The target is a phage protein from bacteria, possibly a single domain of it, with the sequence: MNRRLLLYKKFIDGLIKYRESIEVKWVRSNRYPDTKENKKINILLNSLTYEQKEIIAEMLQKARIDGIHDTLAYMDEMSDLKSFTLSQYGKIYPMNIFESMHFDFICRYEGDSWPDE

The starting binder is a 122-residue nanobody, numbered sequentially along its chain: QVQLVESGGGVVQAGGSLRLSCAASGSISSINMLAWYRQAPGNVRRLVAAIFNRSGRTNYEDSVRGRFTISRDNAENTVSLQMNSLKPEDTAIYYCNVKNTGFRLSEYWNSWGQGTQVTVSS

A model of the two together, with the target as the first chain:
């Protein structure tokens, strides 16, 4: 249990490292990569105020977190129903030790410490 | 979503005790997490204590472990924090918090009380 639990915590905390969207940085810097596909985006960004770009950046950041959360919630649902498991190095994650992957992720994203074992 | 109201804050001498109470406007029996946070001047709000519904586990900040006890009363829809052996470092605004979720983040909700001041004098 302790090795499996350590791997689980590292998995959730690893997802926290991916919380930032690169598009948020591009919106704030007024510069998506100069490609044909991004031309309309860069034209729009050049026409927006700082406040408008901050709003878009916040929407993109929220969409990123929603995507991670809902993916984990889907995996939690599949695990609760049946024979879906996640494992690393042959160690199955102990999915029911705390609340759930999607809830644990949000708590960690918000800065809460891991619960006592 | 429930509304939360804290009570029990105040001024106390070091070594003393206080009991904070948090009344919820509705049932707390199935809520994922019941918690107390605190915020000292110039600092971020930090988790002090939590009860996790699914596991039944509690979590305490290291500096309060053994001195503070979080508890719940599902019949009265209250969350309490018993604070013993208080230190000047415990001076902060204390906030009651509950967090709940479903399978979509749109079903996640996070409710905060308005806070109650605890001041520990030496």
């Amino acid at each position: 249990m302790n090795r499996r639990l350590l791997l689980y915590k590292k998995f959730i905390d690893g997802l926290i490292k991916y919380r930032e969207s690169i598009e948020v940085k591009w919106v704030r810097s007024n510069r998506y990569p100069d490609t044909k596909e991004n031309k309309k985006i860069n034209i729009l960004l050049n026409s927006l105020t700082y406040e408008q770009k901050e709003i878009i950046a916040e929407m993109l950041q929220k969409a990123r977190i929603d995507g991670i959360h809902d993916t984990l919630a889907y995996m939690d649902e599949m695990s609760d129903l049946k024979s879906f498991t996640l494992s690393q190095y042959g160690k199955i994650y102990p999915m029911n030790i705390f609340e759930s992957m999607h809830f644990d992720f949000i708590c960690r994203y918000e800065g809460d410490s891991w619960p006592d074992e | 979503q429930v509304q939360l109201v804290e009570s029990g804050g105040g001024v106390v001498q070091a070594g003393g005790s206080l009991r904070l109470s948090c009344a919820a406007s509705g049932s707390i029996s199935s809520i994922n997490m019941l918690a107390w946070y605190r915020q000292a001047p110039g600092n971020v709000r930090r988790l002090v204590a939590a009860i996790f519904n699914r596991s039944g586990r509690t979590n305490y900040e290291d500096s309060v472990r053994g001195r503070f006890t979080i508890s719940r009363d599902n019949a009265e829809n209250t969350v309490s924090l018993q604070m013993n052996s208080l230190k000047p470092e415990d001076t902060a605004i204390y906030y009651c918090n509950v967090k709940n979720t479903g399978f979509r983040l749109s079903e996640y909700w996070n409710s905060w009380g308005q806070g109650t001041q605890v001041t520990v004098s030496s």

The target's site combines a helical face, including Asp70, His102, Phe103, Ile106 and Glu110, with two loops, Met95 to Ser100 and Asp112 to Glu117. It is rich in acidic residues. The binder's CDR3 lies against the helices, CDR2 meets both loops, and CDR1 and a few framework residues add contacts. All structures and binding outcomes described here come from computational prediction, not measurement.

## Design 1: positions 55 and 100

The binder receives asparagine in place of Ser55, which rests against target Phe98, and aspartate in place of Asn100, which grazes target Phe103. Against the running best, here the starting design, the predicted result is equivalent, and neither mutation is kept. Asn55 only brushes target Asn96 and Ile97, and Asp100 stays as peripheral as its predecessor.

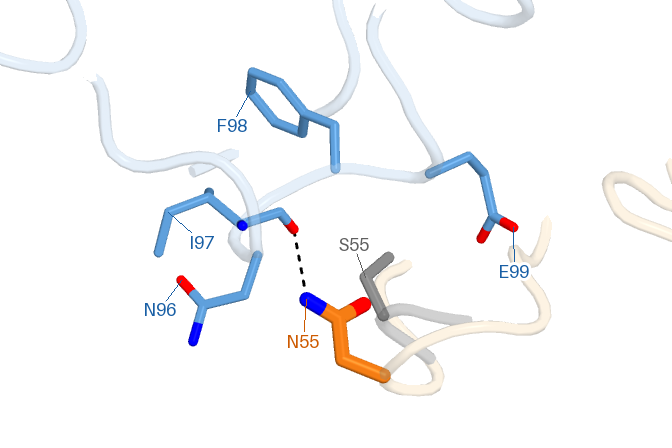
Asparagine in place of Ser55 near target Asn96 to Glu99, with the old side chain gray, the new one orange and target residues blue. In every panel, a dashed line is a polar contact in that particular model; only those that persist from model to model count as bonds in the text.

## Design 2: position 54

Phenylalanine goes in place of Arg54, a CDR2 residue that forms a salt bridge with target Asp80 and hydrogen bonds with Asn96 and Glu99. Carrying this mutation, the modelled complex appears less stable than the running best. No reliable pose emerges, so the cause is uncertain, but a rigid ring may fit this polar loop poorly.

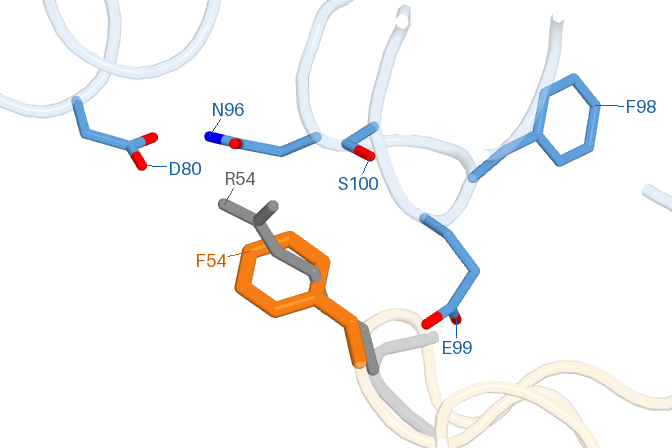
Phenylalanine in place of Arg54, with target Asp80, Asn96 and Phe98 to Ser100.

## Design 3: position 100

The single mutation is serine in place of Asn100, a CDR3 residue in marginal contact with target Phe103. With serine in place, the binder is predicted to underperform the running best, and it cannot be positioned confidently. The contacts do not explain this. Since aspartate was tolerated in design 1, the shape shared by asparagine and aspartate may support the loop.

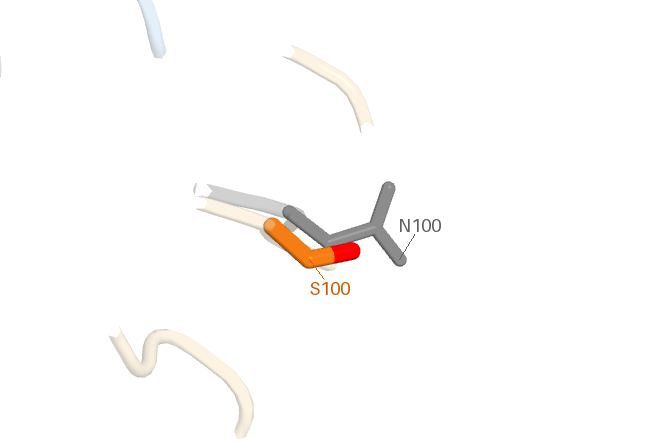
Serine in place of Asn100, with no target residue close enough to be drawn.

## Design 4: positions 55 and 101

This design has lysine in place of Ser55, next to target Phe98, and glutamine in place of Thr101, which lies against target Phe103. The computed comparison comes out better, and it becomes the running best. Gln101 keeps the packing and adds hydrogen bonds to target Ser100 and His102, while Lys55 only skims Asn96 and Ile97. Binder Phe103 and Tyr108 also gain contacts. Glutamine's longer polar reach is a plausible cause, though lysine's charge may contribute.

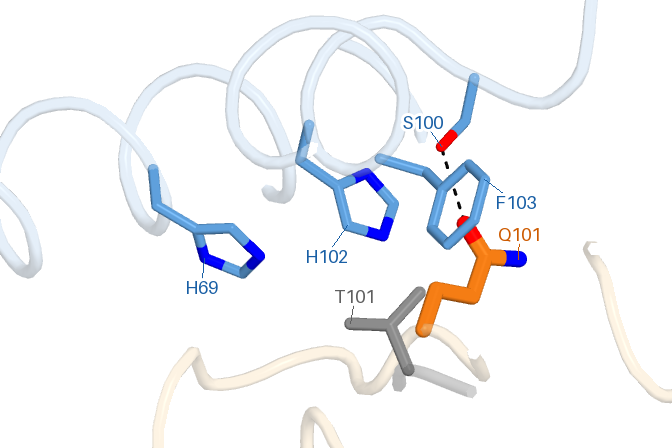
Glutamine in place of Thr101, with target His69, Ser100, His102 and Phe103.

## Design 5: positions 32 and 103

Arginine goes in place of Asn32, a CDR1 residue hydrogen-bonded to target Glu99, and aspartate in place of binder Phe103, which covers target Ala73, Tyr74 and Glu77. Carrying both, the complex is predicted to be less stable than the running best. Arg32 forms a salt bridge with Glu99, but Asp103 makes little contact, and binder Arg104 loses its salt bridge to target Asp70. Trading a ring for a negative charge beside an acidic helix is the likelier cost.

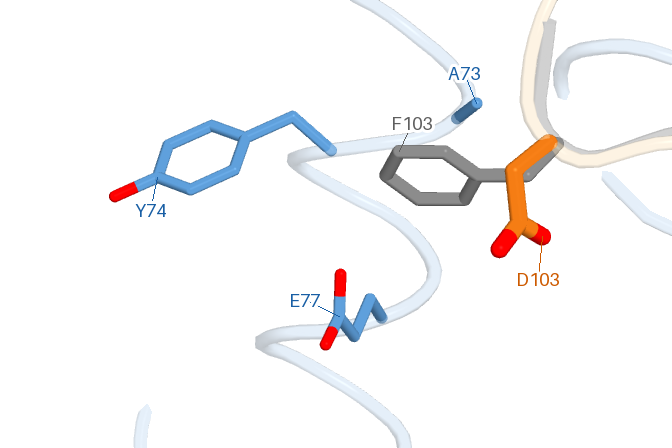
Aspartate in place of binder Phe103, with target Ala73, Tyr74 and Glu77.

## Design 6: positions 102 and 108

CDR3 receives leucine in place of Gly102, whose backbone bonds to target His102, and arginine in place of Tyr108, which contacts target Phe103 and Ile106 and hydrogen-bonds to Glu110. With these in place, the modelled binder underperforms the running best. Leu102 loses the backbone bond, and Arg108 pairs with Glu110 but leaves target Phe103. The new salt bridge apparently cannot repay the combined losses.

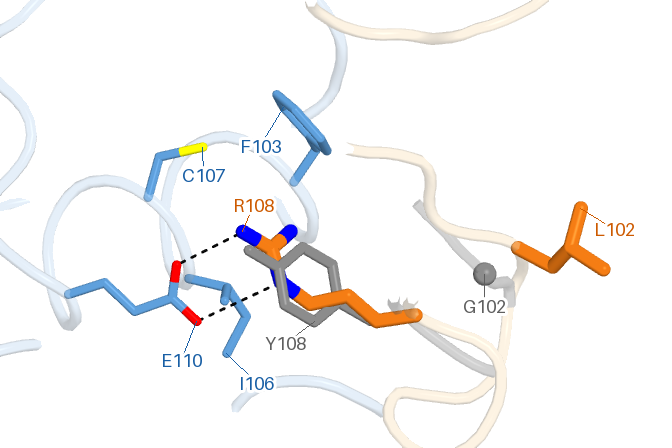
Arginine in place of Tyr108 and leucine in place of Gly102, with target Phe103, Ile106, Cys107 and Glu110.

## Design 7: positions 52 and 108

The mutations are valine in place of Phe52, which sits against target Glu99 and Pro115 from CDR2, and glutamate in place of Tyr108, next to target Ile106 and Glu110. Relative to the running best, the prediction is worse. Val52 retains both contacts and adds target Phe103, whereas Glu108 makes no lasting contact. Repulsion from target Glu110 is plausible, although the smaller residue at 52 may also cost something.

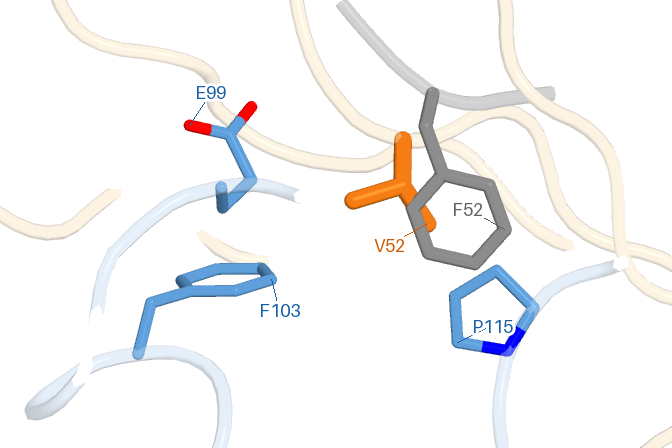
Valine in place of Phe52, with target Glu99, Phe103 and Pro115.

## Design 8: positions 55 and 108

Serine returns in place of Lys55, which skims target Asn96 and Ile97, alongside phenylalanine in place of Tyr108, the hydrogen-bond partner of target Glu110. Carrying this pair, the computed complex appears less stable than the running best. Phe108 still meets target Phe103 and Ile106 but loses Glu110. Ser55 bonds to target Glu99, while binder Asn32 lets go of it. The missing tyrosine hydroxyl and the lost positive charge are both candidate causes.

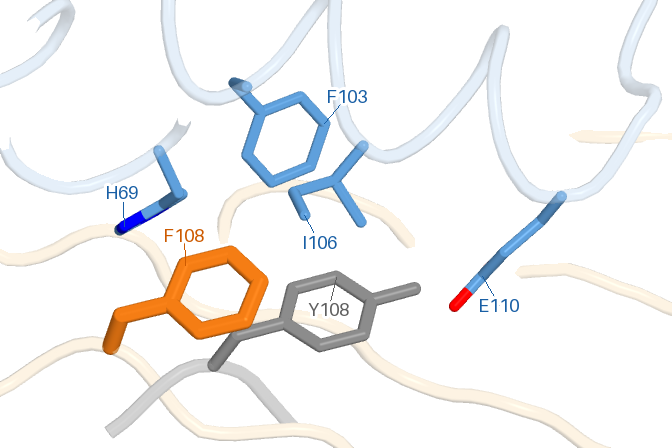
Phenylalanine in place of Tyr108, with target His69, Phe103, Ile106 and Glu110.

## Design 9: positions 101 and 104

Threonine goes in place of Gln101, which bonds to target Ser100 and His102, and serine in place of Arg104, which pairs with target Asp70. With both in place, the binder is expected to fall far short of the running best. It has no trustworthy pose. Both shorter side chains probably fail to reach their partners, though their effects cannot be separated.

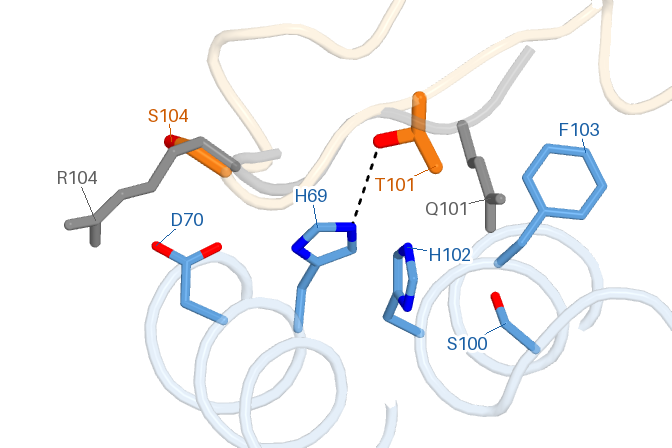
Threonine in place of Gln101 and serine in place of Arg104, with target His69, Asp70, Ser100, His102 and Phe103.

## Design 10: positions 54 and 110

This design has leucine in place of Arg54, now lying along target Asn96, Phe98 and Glu99, and serine in place of Asn110, a CDR3 residue grazing target Glu110. The predicted outcome is equivalent to the running best, which stays. Leu54 preserves the packing and its own backbone bond to Glu99, while Ser110 has no stable contact. Together with design 2, this suggests that a non-aromatic side chain matters more at 54 than charge does.

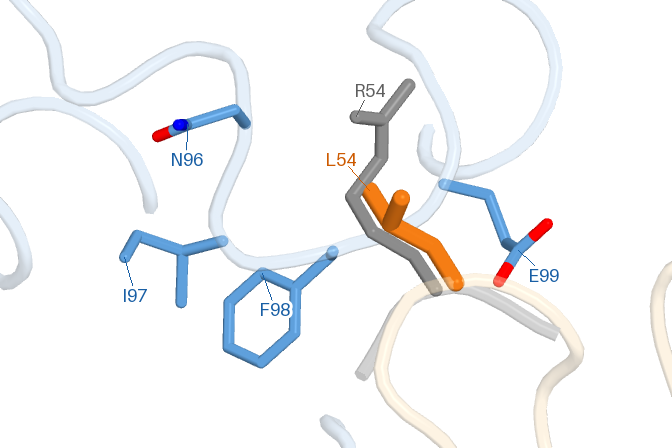
Leucine in place of Arg54, with target Asn96 to Glu99.

## Design 11: positions 101 and 108

The binder takes leucine in place of Gln101 and methionine in place of Tyr108. Both old residues touch target Phe103, and between them they bond to Ser100, His102 and Glu110. Carrying these mutations, the complex is predicted to be far less stable than the running best. No dependable pose is found. Neither replacement can donate a side-chain hydrogen bond, suggesting that hydrophobic bulk alone is insufficient here.

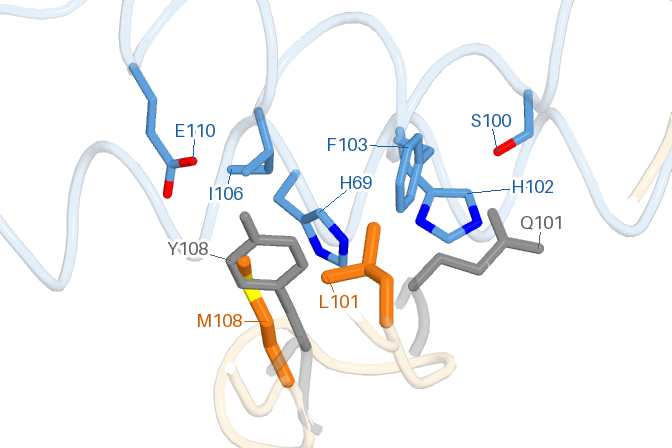
Leucine in place of Gln101 and methionine in place of Tyr108, with target His69, Ser100, His102, Phe103, Ile106 and Glu110.

## Design 12: positions 102 and 104

Serine goes in place of Gly102, backbone-bonded to target His102, and histidine in place of Arg104, the partner of target Asp70. With these in place, the binder underperforms the running best in the prediction. Ser102 keeps the backbone bond, but His104 only brushes target His69 and Asp70. Shorter and mostly uncharged, histidine probably cannot replace the salt bridge.

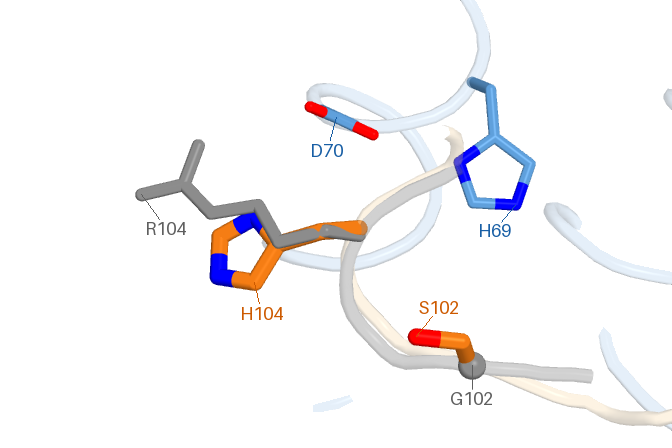
Serine in place of Gly102 and histidine in place of Arg104, with target His69 and Asp70.

## Design 13: position 52

The sole mutation is tyrosine in place of Phe52, whose ring meets target Glu99 and Pro115. The computed result is better, making this the running best. Tyr52 has the same contacts, and binder Asn59 gains a hydrogen bond to the backbone of target Ser113. The hydroxyl may suit these polar surroundings, but no direct bond from it explains the gain.

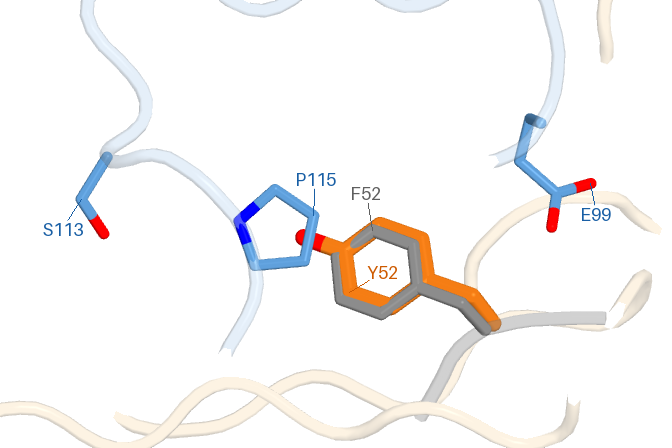
Tyrosine in place of Phe52, with target Glu99, Ser113 and Pro115.

## Design 14: positions 59 and 110

Tyrosine goes in place of Asn59, a CDR2 residue that bonds to target Ser113 and Trp114 and touches Pro115, and lysine in place of Asn110, at the edge of target Glu110. Carrying both, the modelled complex appears more stable than the running best and succeeds it. Tyr59 packs against and bonds to Ser113, giving up the other contacts. Lys110 forms a salt bridge with Glu110, and binder Leu47 now meets target Asp112. The added charge pair is a likely contributor, though neither mutation is tested alone.

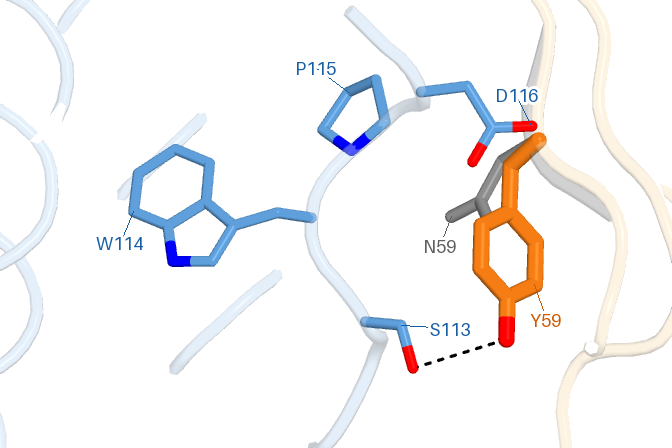
Tyrosine in place of Asn59, with target Ser113 to Asp116.

## Design 15: positions 99 and 104

CDR3 receives valine in place of Lys99, which bridges target Glu110 and Asp112, and leucine in place of Arg104, paired with target Asp70. With both in place, the binder is predicted to underperform the running best by a wide margin. Val99 retains only the packing against target Phe103, and Leu104 has no persistent contact. Stripping out these salt bridges probably leaves the target's acidic groups poorly compensated.

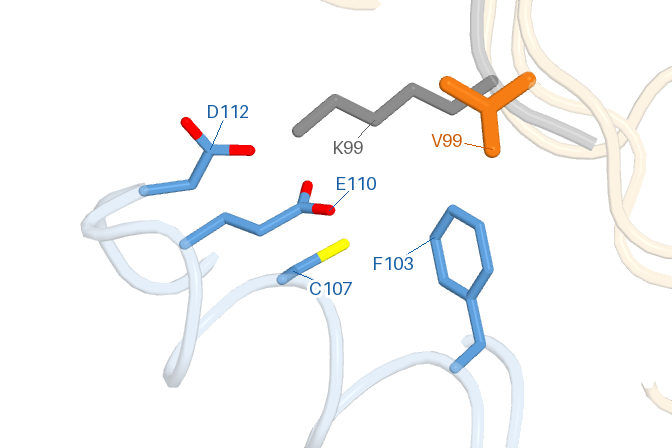
Valine in place of Lys99, with target Phe103, Cys107, Glu110 and Asp112.

## Design 16: positions 58 and 105

The mutations are isoleucine in place of Thr58, whose backbone bonds to that of target Asp116, and threonine in place of Leu105, nestled among target Ile65, Asp66, His69 and Ile106. Against the running best, the prediction is worse. Ile58 keeps its bond. Thr105 gains a side-chain bond to target Asp70 but loses both isoleucines and the backbone bond to His69, probably leaving a hydrophobic hollow underfilled.

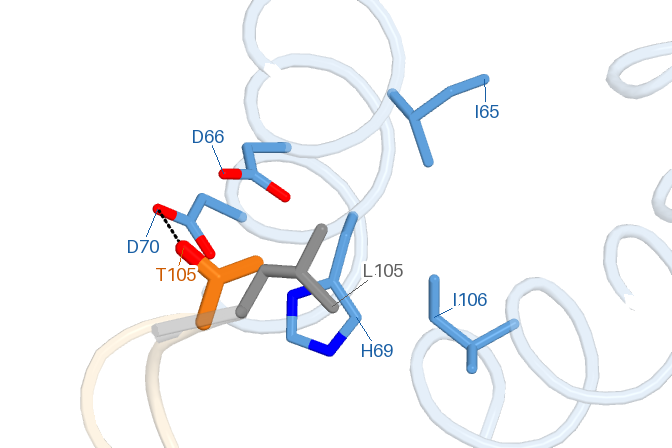
Threonine in place of Leu105, with target Ile65, Asp66, His69, Asp70 and Ile106.

## Design 17: position 58

Isoleucine in place of Thr58, the CDR2 residue bonded to target Asp116, now appears alone. Carrying it, the computed complex appears as stable as the running best, which is retained. The bond survives, presumably because it involves only backbone atoms. This points to Thr105 as the cause of the loss in design 16.

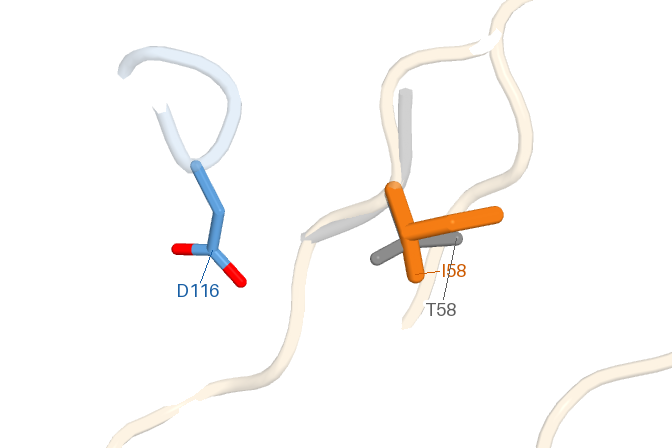
Isoleucine in place of Thr58, with target Asp116.

## Design 18: position 52

Threonine goes in place of Tyr52, which lies against target Glu99 and Pro115. With threonine in place, the modelled binder falls far below the running best. Thr52 loses Pro115, and the binder's Leu47, Arg54 and Arg57 each shed a contact. A hydroxyl without the ring seems inadequate, perhaps because the ring also supports neighbouring residues.

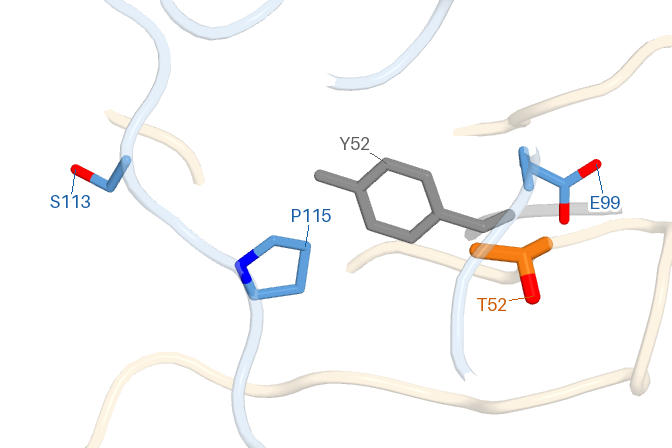
Threonine in place of Tyr52, with target Glu99, Ser113 and Pro115.

## Design 19: position 53

The mutation is serine in place of Asn53, a CDR2 residue whose backbone bonds to target Glu99. The predicted result is equivalent to the running best, and serine is not kept. Ser53 only grazes Glu99, but binder Lys55 picks up a backbone bond to it, which may compensate.

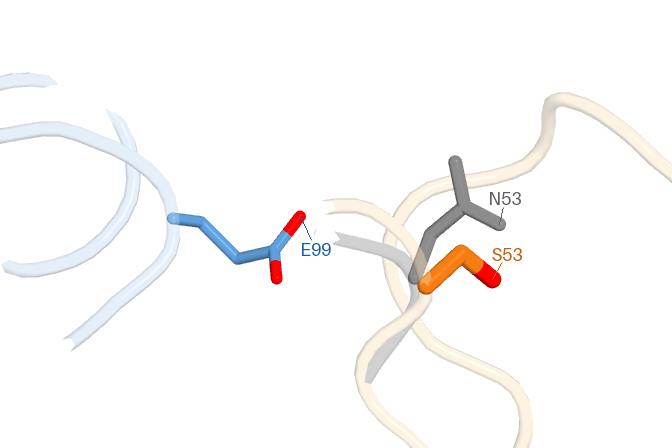
Serine in place of Asn53, with target Glu99.

## The final design and what the target favors

The best design overall is design 14, with the sequence: QVQLVESGGGVVQAGGSLRLSCAASGSISSINMLAWYRQAPGNVRRLVAAIYNRKGRTYYEDSVRGRFTISRDNAENTVSLQMNSLKPEDTAIYYCNVKNQGFRLSEYWKSWGQGTQVTVSS

It differs from the start by Tyr52, Lys55, Tyr59, Gln101 and Lys110. Its interface is confidently modelled, and it is predicted to bind far better than the starting design.

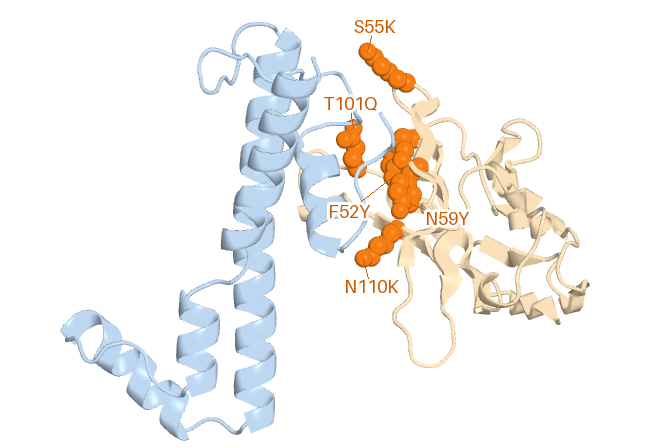
The final complex, with the target pale blue, the binder pale orange and the side chains that differ from the start as orange spheres.

The predictions favor long, positive side chains facing the target's acids: binder Lys99 at Glu110 and Asp112, Arg104 at Asp70, and Lys110 at Glu110. Around target Phe103, they favor residues that both pack and hydrogen-bond, namely Gln101 and Tyr108. Binder Leu105 and Phe103 supply hydrophobic bulk against the helices, with glycine retained at 102. Most of these preferences rest on paired mutations, so individual contributions remain uncertain.

In CDR2, the clearest predicted preference is an aromatic residue at 52, with tyrosine the best tried. Lys55 and Tyr59 belong to favorable pairs, positions 53 and 58 tolerate the replacements tested, and 54 appears to accept arginine or leucine. The predictions argue against phenylalanine at 54, serine at 100 and threonine at 52 or 105. More tentatively, they disfavor acidic residues at 103 or 108, and any mutation that strips CDR3 of its salt bridges or side-chain hydrogen bonds.